# A nanobody against a Planctomycetales transport-associated protein

A tryptophan ends the chain of this target, a transport-associated protein from Planctomycetales (possibly one domain of it), offering a binder both a broad ring and a hydrogen-bond donor. All structures and outcomes below were computed, and none was tested experimentally.

Target: MEALAPACALVDHVHGLLSQSPHIAPRDLQVIADEGAVRLHGTVGSFFQKQMAQELLRRVDGVERIENLLQVNW

Starting nanobody: EVQLVESGGGLVQPGGSLRLSCAASGYTVSTNNNGWYRQAPGKGREFVAAINKDGDTEYADSVKGRFTISRDNSKNTVYLQMNSLRAEDTAVYYCAAQLLGGDEGDYWGQGTQVTVSS

Predicted structure:
């Protein structure tokens, strides 16, 4: 089996950052990373929260691209 | 197949108004989420406005009080009324749809240019 790669550490960091944010509050959050690209799945309560998730990740080391697939349910 | 076709863009003076239209096909506007995004040259695409299935709306802070999203369910069309336009509103405006209960991801139109210039 494959040993954990740096992408796994990035996924854990991004997931923790978003899950623990009181201002984003995602549900069913899933984070997928590959070679600095980060793809977000899950549900948030506003388009503001969806945009904030993207802006928050822009400052994270190792995140070069963000594919924001969060669904907005309000 | 889902298609979104924007129209109504153009050149307008600061302080002016434009009304954008988004003709939707392949899904029903009134039972899904619809919105507008914009992208200025060299910048990322940013959220502008959205309307949900219940008719509730959300706006970016930069456009609140100046822009109004609406829809006409009989025409399956979404609108963006843009008033008090400023130079910083210059961008390509994209209509977007999020289909509830469908696959993840958004659907996008090809965009319409809005230019605010004296």
């Amino acid at each position: 089996m494959e040993a954990l790669a740096p992408a796994c550490a990035l996924v854990d960091h991004v997931h923790g950052l978003l899950s623990q944010s009181p201002h984003i509050a995602p549900r069913d959050l899933q984070v997928i990373a590959d070679e600095g690209a980060v793809r977000l799945h899950g549900t948030v309560g506003s388009f503001f929260q969806k945009q904030m998730a993207q802006e928050l990740l822009r400052r994270v080391d190792g995140v070069e691209r963000i594919e924001n697939l969060l669904q907005v349910n309000w | 197949e889902v298609q979104l076709v924007e129209s109504g863009g153009g050149l307008v003076q600061p302080g002016g108004s434009l009304r954008l239209s988004c003709a939707a096909s392949g899904y029903t506007v009134s039972t899904n989420n619809n919105g507008w995004y914009r992208q200025a040259p060299g910048k990322g695409r940013e959220f502008v406005a959205a309307i949900n299935k219940d008719g509730d709306t959300e706006y970016a802070d930069s456009v609140k009080g100046r822009f109004t999203i609406s829809r006409d369910n009989s025409k399956n069309t979404v609108y963006l009324q843009m008033n008090s336009l400023r130079a910083e509103d210059t961008a390509v405006y994209y209509c977007a749809a999020q289909l509830l209960g469908g696959d993840e991801g958004d659907y996008w139109g090809q965009g319409t240019q809005v230019t605010v210039s004296s």

Numbering is sequential along each chain. Each variant was built from the best design so far, called the parent.

In the starting model, binder N33 and N52 lay against that tryptophan, W74, while binder F47, A50 and E58 met target F47. In CDR3, Q98 touched target Q71, E104 hydrogen-bonded to target H41, and D106 formed a salt bridge with target K50.

## Around target W74

With I51Q, N52G and D56T in CDR2, predicted binding came out stronger than for the parent. Glycine gave up N52's packing and hydrogen bond to the backbone of target W74, and position 51 still only grazed that residue. However, T56 rested against W74, which aspartate had hardly reached. Binder A50 and E58 also closed on it, E58 adding a hydrogen bond. Better enclosure of the ring may have outweighed the loss. All three edits were kept.

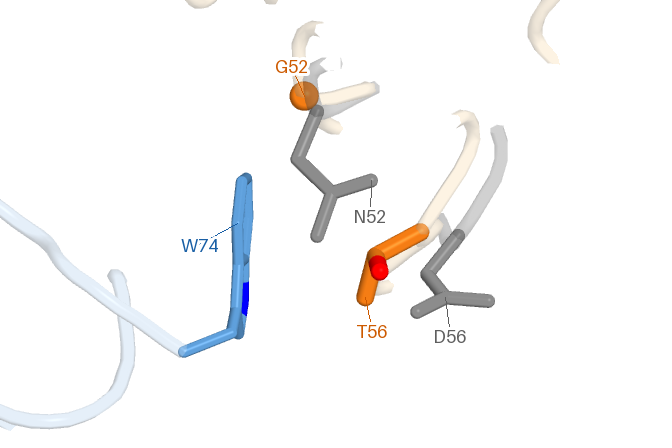
N52G and D56T beside target W74, with old side chains gray, new ones orange and target residues blue. The close-ups each come from a single predicted structure, whose polar contacts are dashed; only those that persist from model to model count as bonds in the text.

In this binder, N33S with G52N sharply reduced predicted binding. N33, in CDR1, had touched target W74 and hydrogen-bonded to the backbone of target V72, a reach that serine might lack. The variant could not be placed reliably, leaving any contribution from N52 unknown.

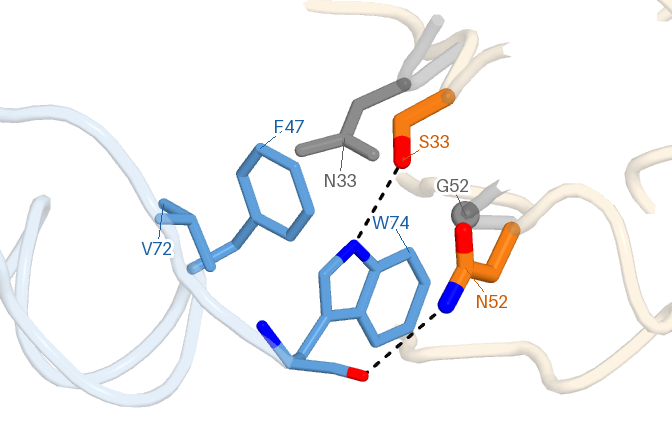
N33S and G52N with target F47, V72 and W74.

## The backbone at target L70 to V72

The N33I, Q98L, D106E variant was predicted to be much the weaker binder, and its position was uncertain. Isoleucine and leucine side chains cannot make the hydrogen bonds that N33 and Q98 had made to the target backbone at V72 and, for Q98, L70. Glutamate kept the charge facing target K50 but lengthened its reach.

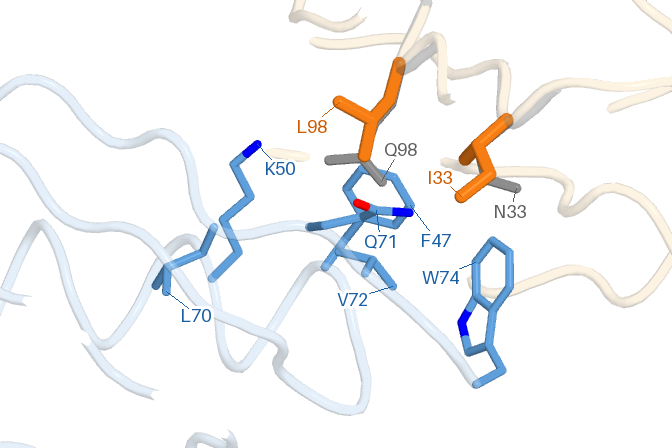
Q98L and N33I laid onto the parent's pose, with target F47, K50, L70, Q71, V72 and W74.

With A50V and Q98R installed, the nanobody was modelled as far inferior, with no dependable pose. Binder A50 had fitted against target F47 and W74, where valine might be crowded. Arginine replaced Q98's backbone-binding amide with a positive charge near target K50, a possible repulsion.

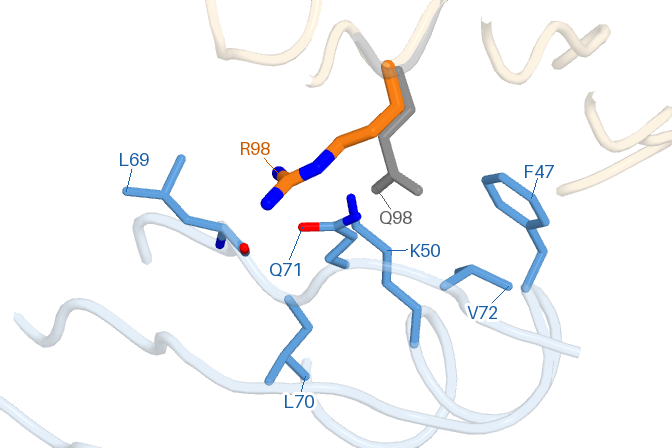
Q98R laid onto the parent's pose, with target F47, K50, L69, L70, Q71 and V72.

Q51I, G52N and L99F together seemed to diminish predicted affinity greatly, and no clear binding mode emerged. Binder positions 51 and 52 had only brushed target W74, and L99 had no steady partner, so lost contacts did not explain the result.

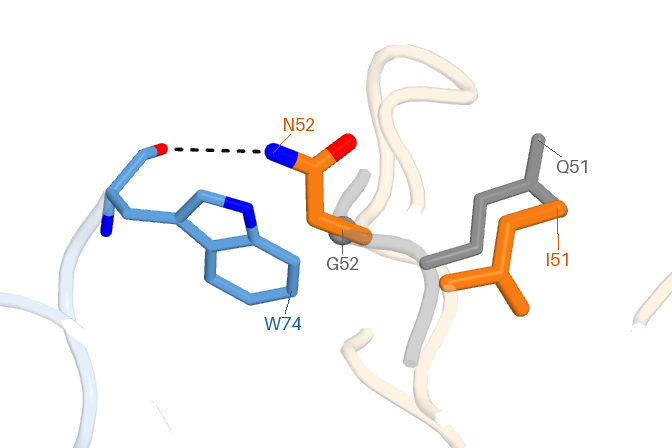
G52N and Q51I beside target W74.

For G52A, T56V and Q98I, the computed verdict was strongly unfavorable, with the pose unresolved. The first two edits made the surroundings of target W74 more hydrophobic. The third again removed the amide that bonded to target L70 and V72, a plausible cost, though not one tested alone.

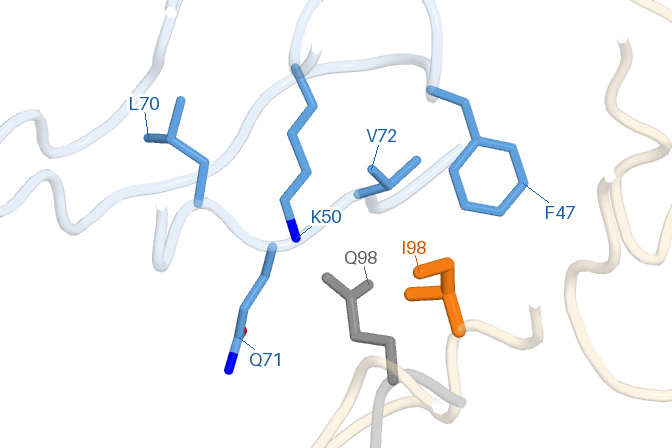
Q98I with target F47, K50, L70, Q71 and V72.

## CDR2 and the middle of CDR3

With Q51G, T56S and E104Y, predicted binding fell far below the parent's, and the complex was poorly defined. Serine lacked the methyl group of T56, which had lain against target W74, and glycine may have loosened CDR2. E104 no longer had a steady contact in the parent, so tyrosine replaced no established bond.

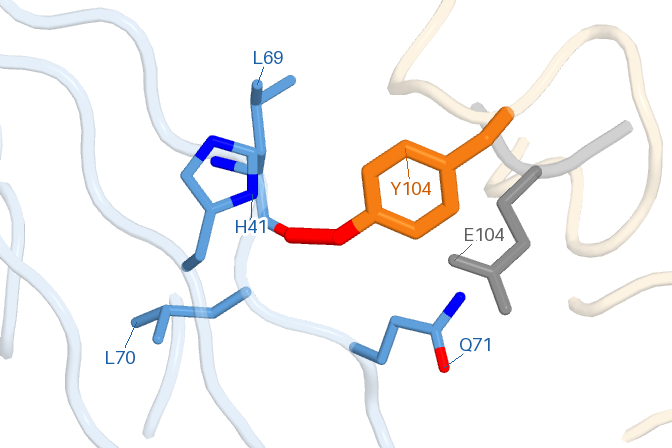
E104Y with target H41, L69, L70 and Q71.

A50S with T56A also cut predicted binding heavily, leaving no trustworthy placement. Serine put a hydroxyl where alanine had met target F47 and W74, and T56A shortened another neighbor of W74. Both may have weakened packing around the rings.

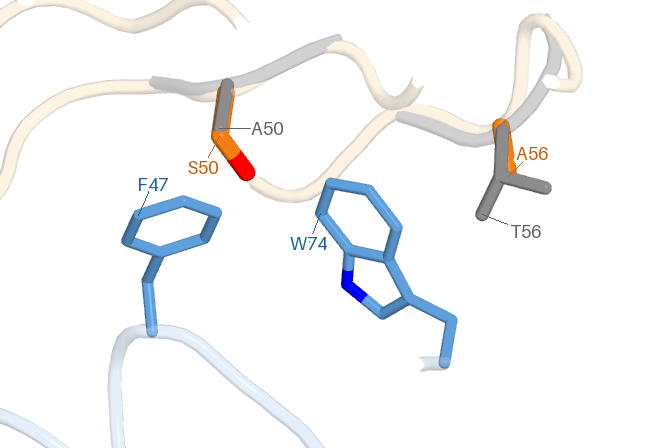
A50S and T56A laid onto the parent's pose, with target F47 and W74.

The Q51I, G102H variant was predicted to be the stronger binder. The restored I51 only skimmed target W74, as glutamine had. G102 had lacked a steady contact, but H102 made a backbone hydrogen bond to target Q71. Binder L99 gained one too, and D103 bonded to target H41. Replacing a flexible glycine may have settled CDR3, although the edits were not separated. Both were carried forward.

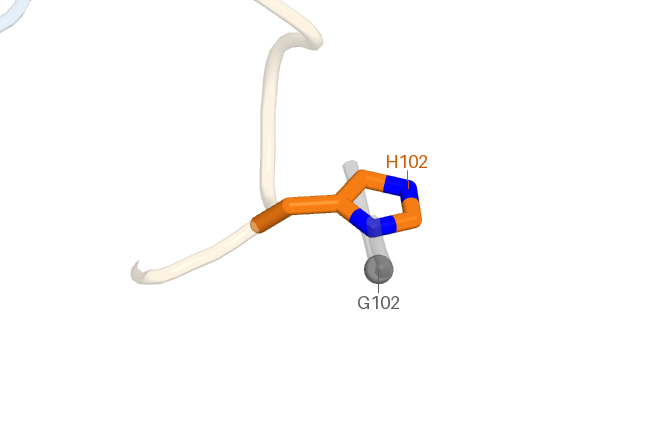
G102H, with no target residue close enough to be drawn.

## From target S46 and F47 to W74

With T56Y and E58L installed, the model gave a much poorer binder and no convincing pose. E58 had touched target S46, F47 and W74, hydrogen-bonding to W74 and to the backbone of F47 and F48. A carboxylate suits exposed backbone NH groups at the start of a helix, which leucine cannot satisfy. Tyrosine may also have crowded W74.

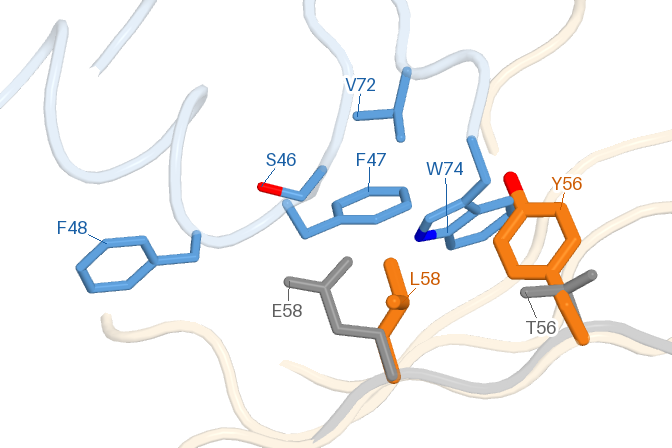
E58L and T56Y laid onto the parent's pose, with target S46, F47, F48, V72 and W74.

G52N, T57H and L99F appeared to lower computed affinity steeply, and the binder's placement became unreliable. G52 had scarcely met target W74, T57 had no steady contact, and L99 had bonded to target Q71 through backbone atoms that phenylalanine shares. These contacts offered no clear explanation.

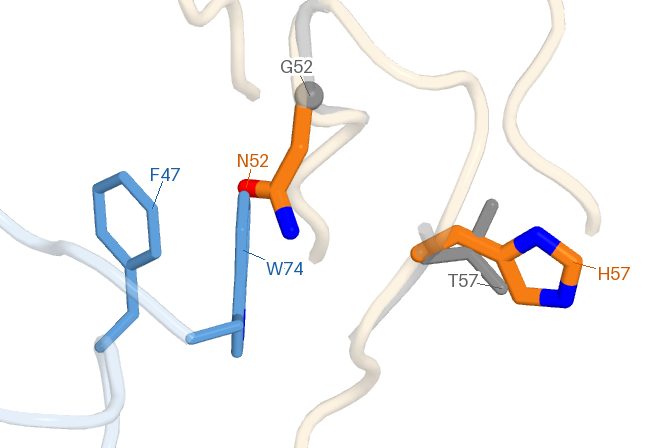
G52N and T57H laid onto the parent's pose, with target F47 and W74.

The predicted verdict on N33S, G52S and G105S was very unfavorable, again without a settled pose. N33's bond to target V72 was put at risk, and serines replaced glycines that had lightly touched target W74 and L69, possibly restricting both loops.

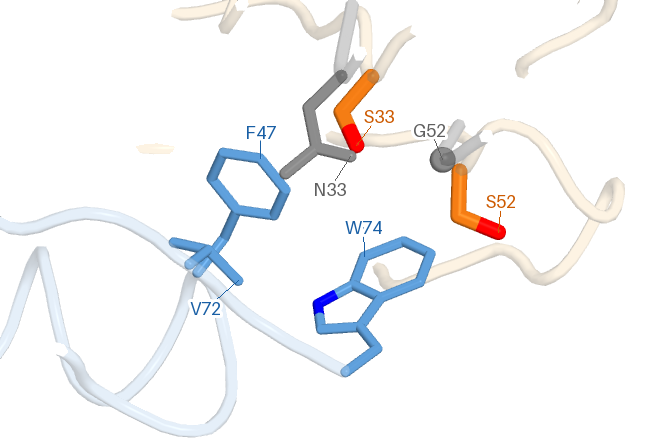
N33S and G52S with target F47, V72 and W74.

With N33S, G52N and L99F, predicted binding came out stronger than for the parent. S33 traded asparagine's contacts for a hydrogen bond to target W74, while N52 regained its packing and its bond to that residue's backbone. F99 kept the backbone bond to target Q71. Binder L100 now lay against target Q71 and N73, and framework R45 made a backbone bond to target Q54. Hydrogen bonds from E58 to target W74, Q98 to target L70 and D103 to target H41 were lost.

Each edit had appeared in variants that fared badly, so the gain probably depended on the combination and its background. Perhaps the smaller S33 made room for N52, but that pair had not sufficed in the earlier parent, without I51, F99 and H102. All three edits were kept.

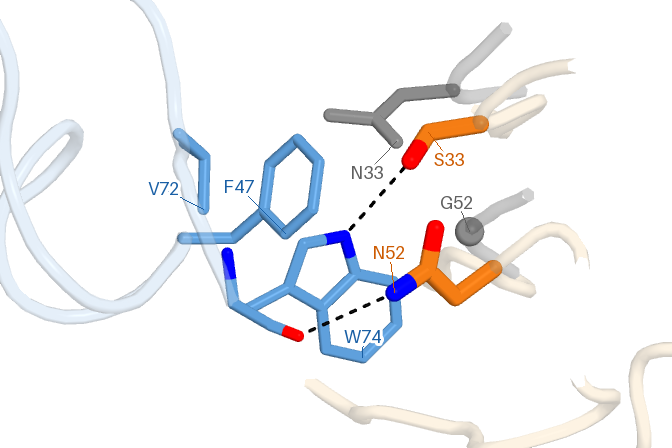
N33S and G52N with target F47, V72 and W74.

In this binder, S33L with E58S greatly reduced predicted binding and shifted the pose. L33 contacted target F47 and W74 but lost serine's hydrogen bond. S58 touched only W74, giving up target S46, F47 and F48. Binder A50 lost its W74 contact, and R45 and H102 lost their backbone bonds. The added hydrophobic contact apparently could not replace the polar anchors.

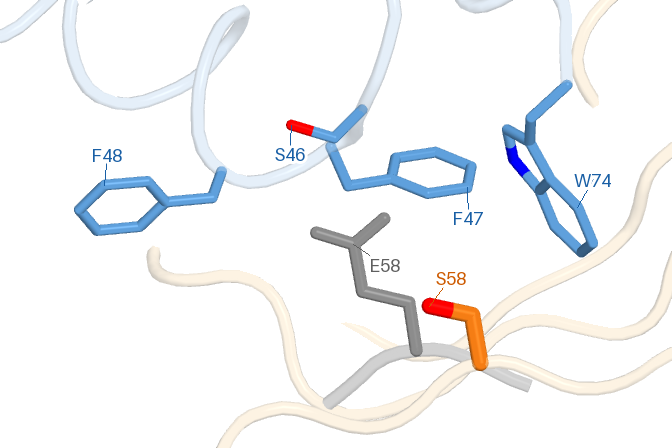
E58S with target S46, F47, F48 and W74.

## The flanks of target Q71

The N52V, E58M, L100N variant was computed to be far weaker, with no credible binding mode. Valine and methionine removed the groups that had bonded to the target backbone at W74, F47 and F48. Asparagine replaced the leucine resting on target Q71 and N73.

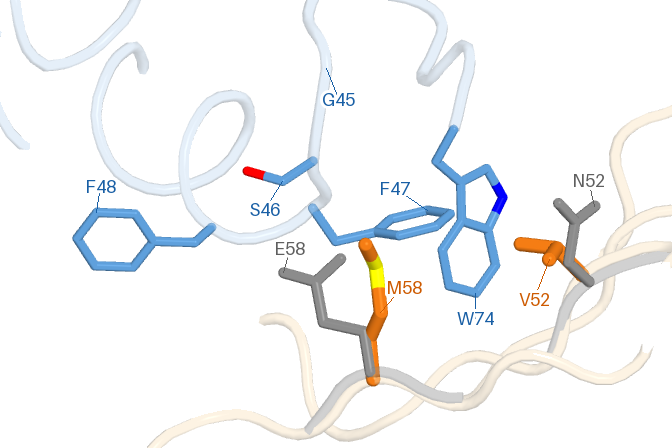
E58M and N52V laid onto the parent's pose, with target G45, S46, F47, F48 and W74.

With T57Y, F99I and G105P installed, the prediction was a markedly inferior binder of uncertain position. T57 and G105 had only grazed target W74 and L69, respectively. Proline and branched isoleucine may have distorted the CDR3 backbone that bonded to target Q71.

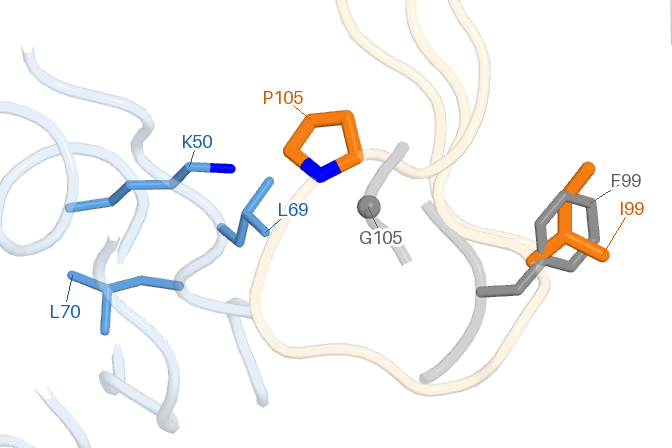
G105P and F99I laid onto the parent's pose, with target K50, L69 and L70.

## What the target asks of a binder

The best design carried N33S, D56T, L99F and G102H relative to the start. It had a confidently modelled interface and was predicted to bind far better than the starting nanobody.

Final sequence: EVQLVESGGGLVQPGGSLRLSCAASGYTVSTNSNGWYRQAPGKGREFVAAINKDGTTEYADSVKGRFTISRDNSKNTVYLQMNSLRAEDTAVYYCAAQFLGHDEGDYWGQGTQVTVSS

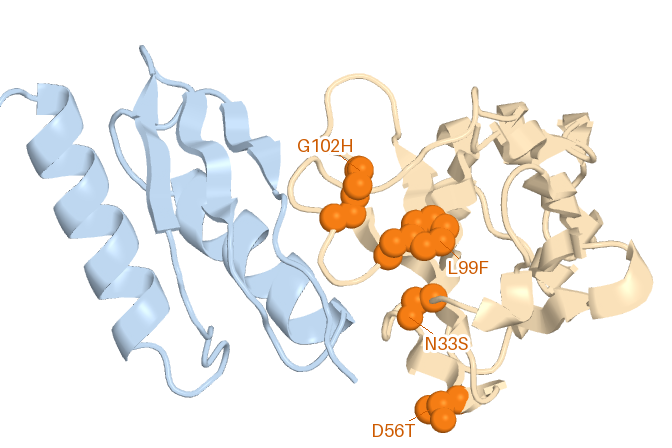
The final complex, with the target pale blue, the binder pale orange and side chains that differ from the start as orange spheres.

The predictions favored surrounding target W74 with compact binder residues: S33 and N52 for hydrogen bonds, A50 and T56 for packing. Binder F47 and A50 covered target F47. Exposed target backbone called for polar side chains, with E58 at target F47 and F48 and Q98 at target V72. Target Q71 took backbone bonds from binder F99, G101 and H102, with L100 packed alongside, and target K50 paired with the acidic D106.

The predictions argued against replacing E58 or Q98, enlarging A50 or making it polar, and putting proline at binder position 105. Those edits always came with others, so these cautions remain inferences. Binder positions 33, 52 and 99 are best judged together, since the same edits fared very differently in different company.